# Mutating a minibinder against Cas4

The target is the CRISPR-associated exonuclease Cas4 from Thermoproteaceae.

Target sequence: MTYKPTPKDVLELMWCPRYLWYMRHIPLPPTERMLAGKRAEAAAVRRLSAMLKAEPKLVYVDVGWARGVIDAVAKRRSPVEVKLGPRREIYRWQLYAEAYLLANALRMAVYEAYIYYIDRDQLDKYAIGPDELKTGEILLKKAKKVVEGPPPISSKTPKCGYCEYRNICEIAQA

Starting binder sequence: QRPLTPEFFKYNQEKLEKLKEVLESRGITPSSPKFQKLAMNLLVDALGLSKKDAKRVLKEFLSQ

Predicted complex (target, then binder):
Amino acid sequence: MTYKPTPKDVLELMWCPRYLWYMRHIPLPPTERMLAGKRAEAAAVRRLSAMLKAEPKLVYVDVGWARGVIDAVAKRRSPVEVKLGPRREIYRWQLYAEAYLLANALRMAVYEAYIYYIDRDQLDKYAIGPDELKTGEILLKKAKKVVEGPPPISSKTPKCGYCEYRNICEIAQA
Amino acid sequence: QRPLTPEFFKYNQEKLEKLKEVLESRGITPSSPKFQKLAMNLLVDALGLSKKDAKRVLKEFLSQ
């Protein structure tokens, strides 16, 4: 089976390429906290899908070499990512990858994309142009290269203290 | 604590093999104390084995 990068892989890549590699090569059992968080996000996505008039359904896209699941599509062509937590700038990279996949699957222009923050009842709008679509494509290709290659080397940073792989990562332990 | 079935033993061996690939790429060989520490962290802390069972799994892995 050939690995197909996803927009979630792009998010993990932007957080730490070595973390992405670990997630795909040494997957760990989910913790109780992670399971509770996933249940809360799933419920919120279902609630948002019920609230949207247009097409509040999960949208599966596969462009041959990359794939993804988009939480919702607004206005026939605008991907919506749902987040249950604080705003984070890093989420835009996941959104650009979703926009790229959707544009290629639908063969349509994507001009706008959104992140909906459930706890804040806040909708952030992102303008999508050729540069954002190209960035999404580039990041998906980079995620694929990382996962299919040797473990990348990274620098130890403060976020290593929160990494679930900290106890087996020699960089985090250094 | 999960009992050690052949499938569970094989699962842990596969995880150790992947960890070995990572650590050897960094010059950390299986004979080193650092390798064995990180391998035990994987088995006990991340995968939930008792220390006793983790030592058995690691010993079997290193004997290959």

All structures and outcomes described here are computational predictions, plausible but not verified by experiment.

## L19I and R26Q

Q: How do L19I and R26Q, both in the binder's first helix, compare with the starting design, our first reference?

A: The variant is expected to be a weaker binder. In the reference, L19 rests on target I168, while R26 lies against target I153 and forms a salt bridge with E170, despite the nearby positive charge of target R18. The variant cannot be placed reliably, so neither mutation can be singled out. The reference stays.

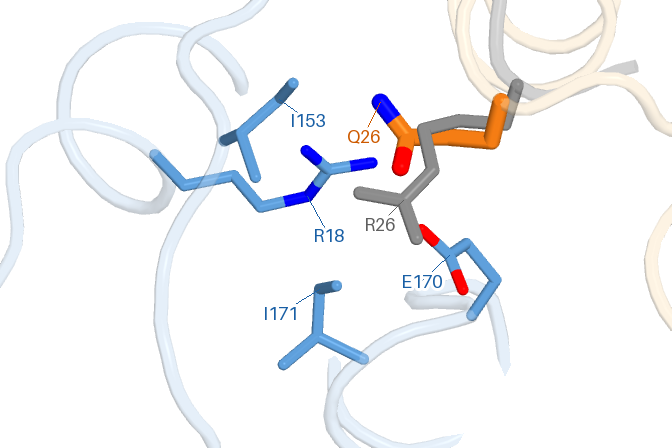
R26Q near target R18, I153, E170 and I171, with the old side chain gray, the new one orange and target residues blue. Throughout, dashed lines are the polar contacts of just the one model drawn; only those that persist from model to model count as bonds in the text.

## L23A

Q: What follows from shortening a first-helix leucine with L23A?

A: This is predicted to be very harmful, and it is dropped. L23 touches target E170, and with alanine the model finds no dependable binding position. The leucine's bulk may support both the interface and the binder's own core.

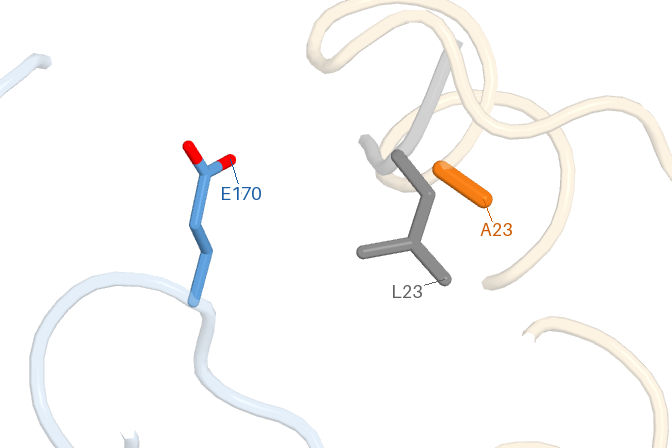
L23A beside target E170.

## R26M and K34Q

Q: What if R26M and K34Q remove a positive charge from each helix?

A: Weaker binding is expected, so the reference stands. R26 pairs with target E170, which K34 only grazes, and the variant's placement is uncertain. Losing both charges near this glutamate may be costly, but their effects are not separated.

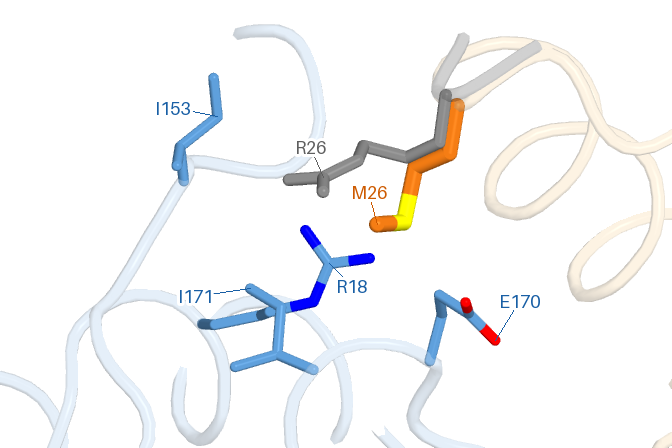
R26M among target R18, I153, E170 and I171.

## L38N

Q: How does the second helix respond to L38N?

A: The mutation is predicted to be harmful and is not kept. L38 lies against target I168 and E170, whereas the variant has no clear docking position. A small, polar asparagine is probably a poor cover for the hydrophobic I168.

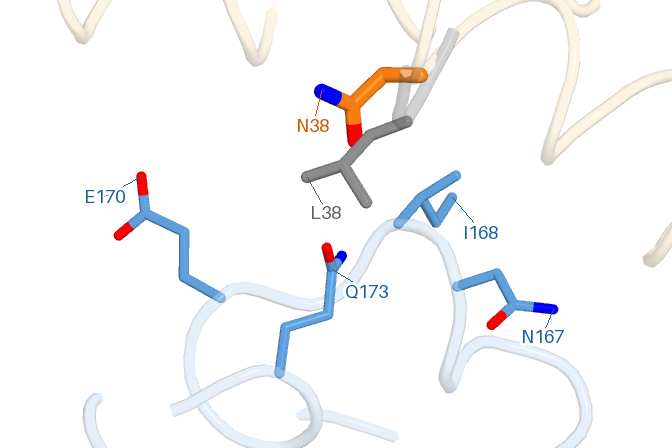
L38N with target N167, I168, E170 and Q173.

## V22A and A46N

Q: What do V22A in the first helix and A46N in the second do together?

A: They are predicted to be helpful, and the variant becomes the reference. V22 touches target W21 and P151; the smaller A22 keeps W21 and makes a backbone hydrogen bond with target R18. N46 retains alanine's contact with target L28 and adds a hydrogen bond to the backbone of E164.

Elsewhere, binder K18 and D45 gain hydrogen bonds to target H25 and N167, respectively, while binder L38 leaves target E170. The binder may be settling into a better fit, though either mutation could be responsible.

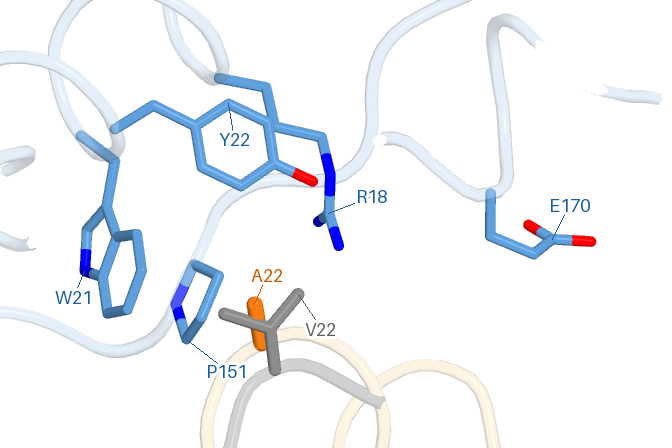
V22A near target R18, W21, Y22, P151 and E170.

## L19F and E21N

Q: How does the first helix fare with L19F and E21N?

A: A much weaker binder is expected, and the pair is discarded. F19 reaches target I26 as well as I168, but N21 loses the contact that E21 makes with target W21. Binder L38 regains target E170, while binder K18 loses its hydrogen bond to target H25. The larger ring may shift the helix, or the lost tryptophan contact may matter more.

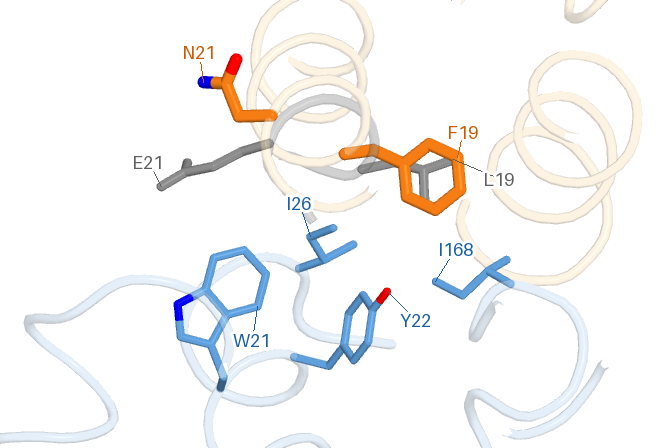
L19F and E21N with target W21, Y22, I26 and I168.

## L42K

Q: What is the effect of placing a charge in the second helix with L42K?

A: It is predicted to be very harmful, leaving the reference unchanged. L42 sits against target I168, and the lysine variant has no trustworthy placement. Burying a charge against this hydrophobic side chain is the likely penalty.

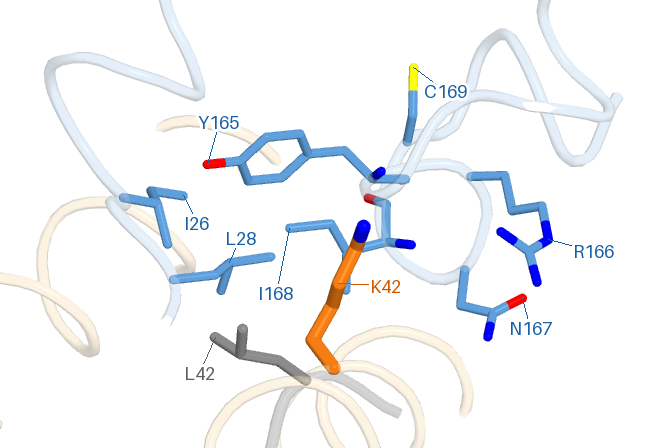
L42K laid onto the reference's pose, near target I26, L28 and Y165 through C169.

## S25H

Q: What does the larger side chain of S25H do in the first helix?

A: It is predicted to be harmless, with no clear gain, so serine stays. Serine touches target P151, and histidine reaches P150 too. Meanwhile, binder K18 loses its hydrogen bond to target H25, which may offset the added contact.

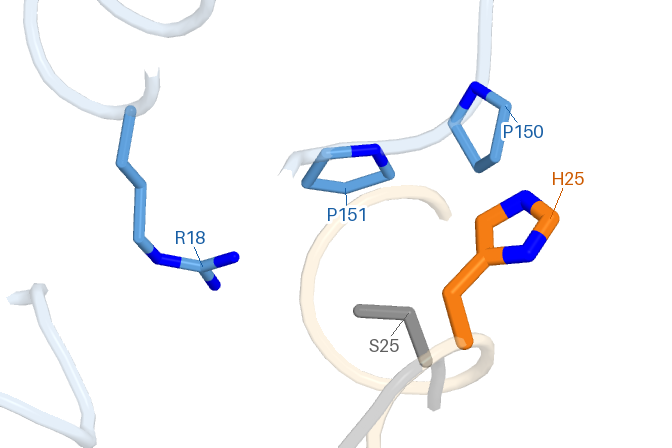
S25H beside target R18, P150 and P151.

## L23R and N41F

Q: What happens with L23R in the first helix and N41F in the second?

A: The variant is expected to bind far more weakly and is set aside. In this reference, L23 only brushes target I168 and E170, while N41 lies against target N167 and hydrogen-bonds to its backbone. The variant's position is unresolved. Phenylalanine cannot supply that bond, and arginine may disturb the binder's own packing.

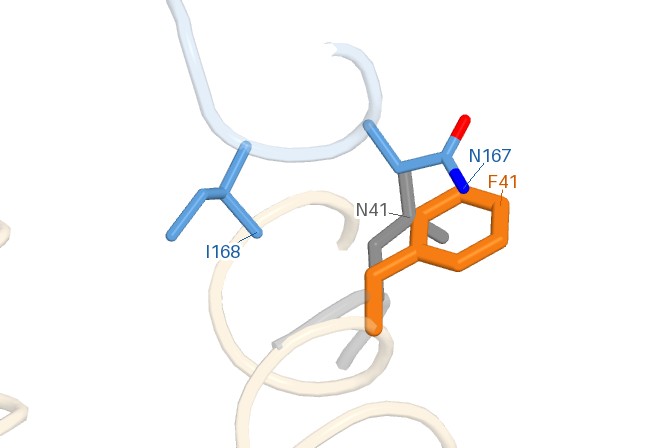
N41F beside target N167 and I168.

## E21R and L38I

Q: How do the charge reversal E21R and the isomer swap L38I perform together?

A: They are predicted to be very harmful, so neither is kept. R21 gives up glutamate's contact with target W21 and merely skims target H25 and P151. I38 still meets target I168. Binder A22 gains target Y22, but binder K15 and N46 lose their hydrogen bonds to the backbones of target P27 and E164. Losses on both helices suggest that the whole binder shifts.

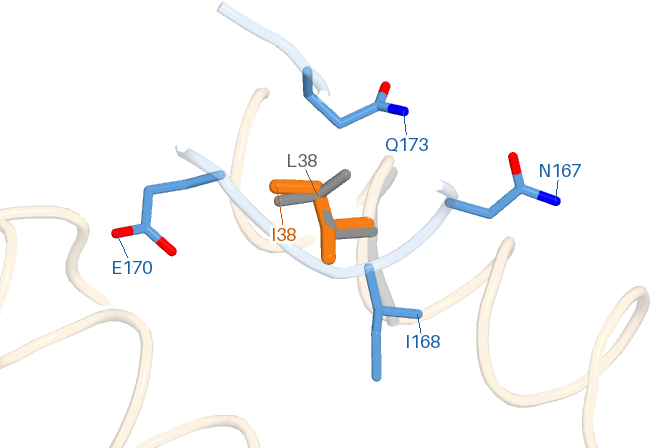
L38I with target N167, I168, E170 and Q173.

## Y11F and N41T

Q: What comes of Y11F in the first helix with N41T in the second?

A: Much weaker binding is expected, and the reference holds. F11 loses tyrosine's faint contact with target P27. T41 touches target N167 and I168 but lacks asparagine's backbone hydrogen bond, perhaps because it is too short.

Binder A22 gains target Y22, but binder K15, L38 and D45 lose their links to target P27, I168 and N167, respectively. Either mutation could drive this rearrangement.

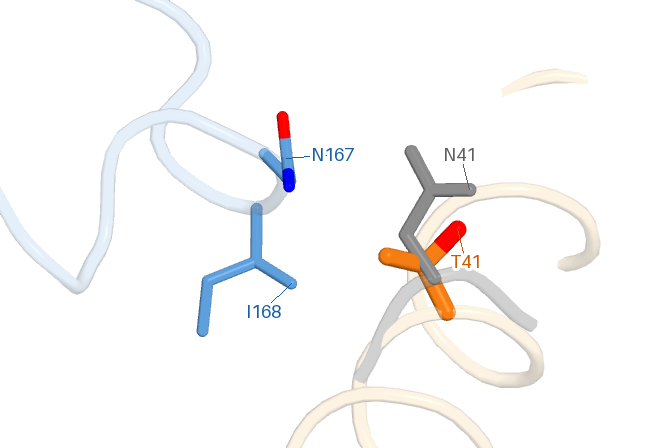
N41T beside target N167 and I168.

## K15H

Q: What changes when K15H puts a ring in the first helix?

A: The variant is expected to be a stronger binder and becomes the reference. Like lysine, H15 hydrogen-bonds to the backbone of target P27, but it also lies against target I26 and P27. Binder L38 regains target E170. A compact polar ring seems to suit this loop, which offers both a backbone partner and a nonpolar surface.

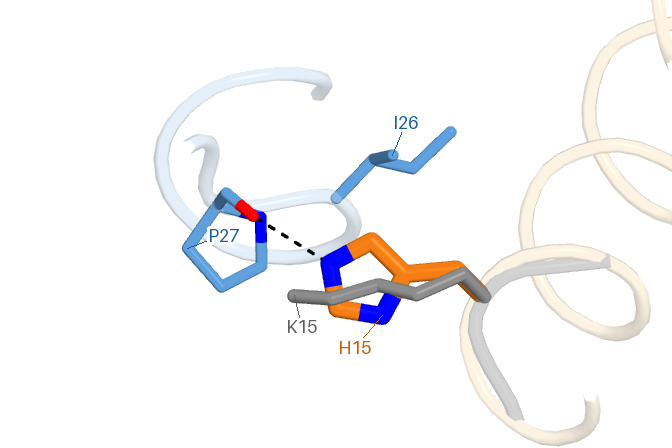
K15H beside target I26 and P27.

## A22K and I28T

Q: How does the binder take A22K in its first helix and I28T in the following loop?

A: The pair is predicted to be very harmful and is dropped. A22 sits close to target R18 and W21, and I28 rests on target E170. The model cannot settle on a position for the variant. Lysine may crowd the site and repel R18, while threonine offers less nonpolar surface.

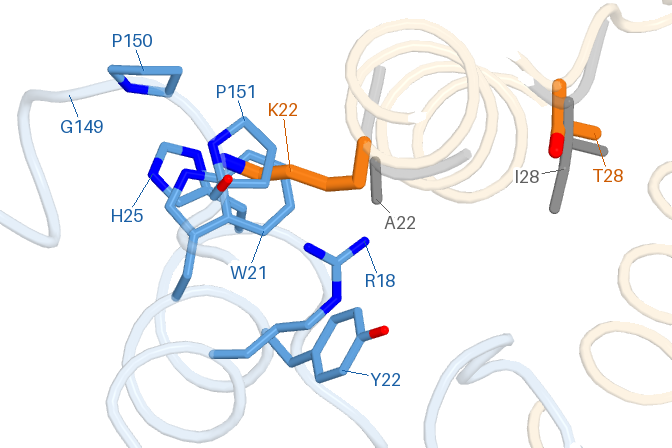
A22K and I28T laid onto the reference's pose, with target R18, W21, Y22, H25 and G149 through P151.

## F8V and L16T

Q: What results from shrinking two first-helix residues with F8V and L16T?

A: A far weaker binder is expected, so the reference remains. Neither F8 nor L16 touches the target consistently, yet the variant has no reliable placement. Interface contacts do not explain this; the original residues may support the binder's fold.

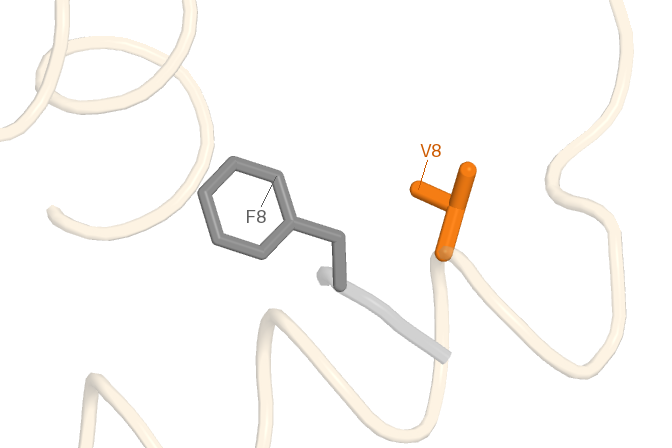
F8V laid onto the reference's pose, with no target residue close enough to draw.

## Y11W and R26M

Q: What does the first helix make of Y11W combined with R26M?

A: This combination is predicted to be helpful and becomes the reference. W11 rests on target P29, replacing the hydrogen bond that Y11 now makes to the backbone of target P27. M26 gives up arginine's salt bridge but keeps contact with target I153 and E170 and adds R18 and I171. Binder K34 now forms a salt bridge with target E170, while binder L38 loses touch with that residue.

Methionine may suit this partly hydrophobic patch when K34 can take over the charge pairing. That would fit the earlier result for R26M with K34Q, although the two variants differ at other positions too.

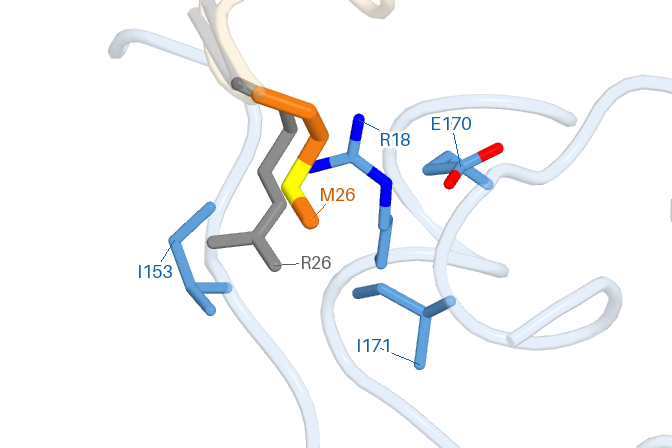
R26M among target R18, I153, E170 and I171.

## M26R and N46H

Q: What if M26R restores arginine while N46H alters the second helix?

A: Binding is expected to weaken, and both mutations are discarded. R26 recovers its salt bridge with target E170 but loses methionine's contacts with target R18 and I171, and binder K34 no longer packs against E170. H46 keeps target L28 but loses the hydrogen bond to the backbone of E164. Either site could account for the decline.

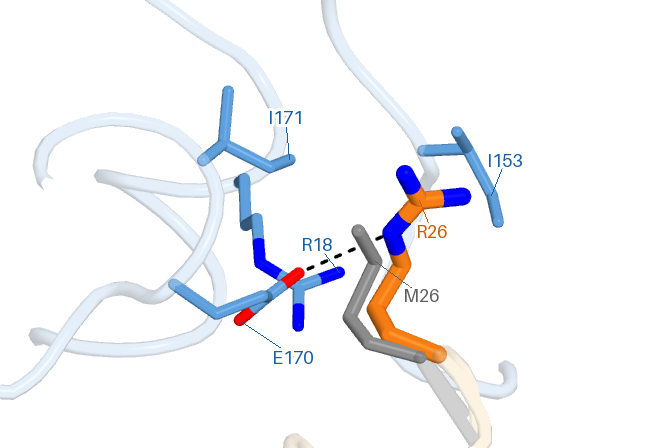
M26R among target R18, I153, E170 and I171.

## I28K and N41E

Q: How does the binder fare with two new charges, I28K in the loop and N41E in the second helix?

A: They are predicted to be very harmful, and the reference is retained. I28 lies against target E170, and N41 hydrogen-bonds to the backbone of target N167. The variant's binding position is uncertain. Lysine may pack less well than isoleucine, and glutamate lacks asparagine's hydrogen-bond donor.

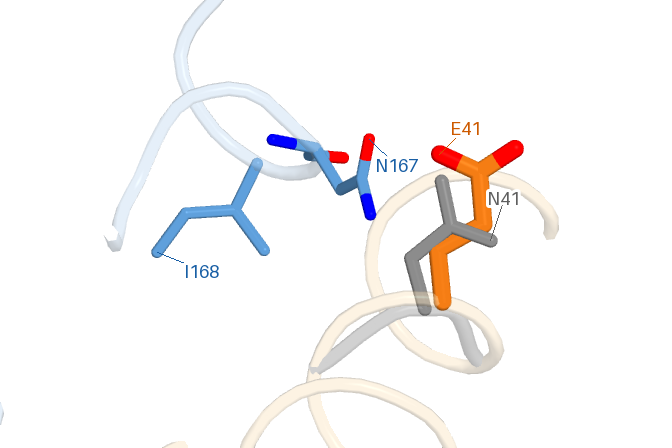
N41E laid onto the reference's pose, beside target N167 and I168.

## The design with Y11W, K15H, V22A, R26M and A46N

The best design carries these five mutations. Its interface is modelled with confidence, and it is expected to be a much stronger binder than the starting design.

Final binder sequence: QRPLTPEFFKWNQEHLEKLKEALESMGITPSSPKFQKLAMNLLVDNLGLSKKDAKRVLKEFLSQ

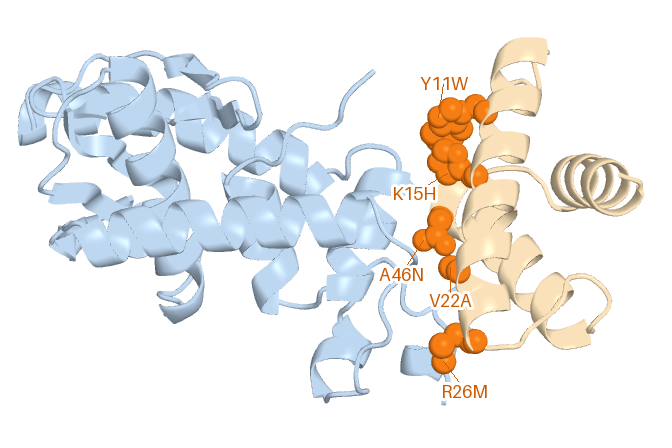
The final complex, with the target pale blue, the binder pale orange and the mutated side chains as orange spheres.

## What this target wants

The predictions favor leucines at binder positions 19, 38 and 42 around target I168. Along the target loop from I26 to P29, they favor a ring at binder position 15 that both packs and hydrogen-bonds, with tryptophan at 11. Asparagines at 41 and 46 reach the backbones of target N167 and E164.

Near target W21, the favored combination is a small residue at binder position 22 and glutamate at 21. Around target E170 and I171, it is methionine at 26, isoleucine at 28 and lysine at 34. Apart from the ring at 15 and the leucines at 38 and 42, these preferences come from paired mutations and are less certain.

The predictions argue against polar or charged replacements at binder positions 38 and 42, against shrinking L23, and against giving up the hydrogen bond from N41. They also favor preserving hydrophobic residues such as binder F8 and L16, even though these make no steady contact with the target.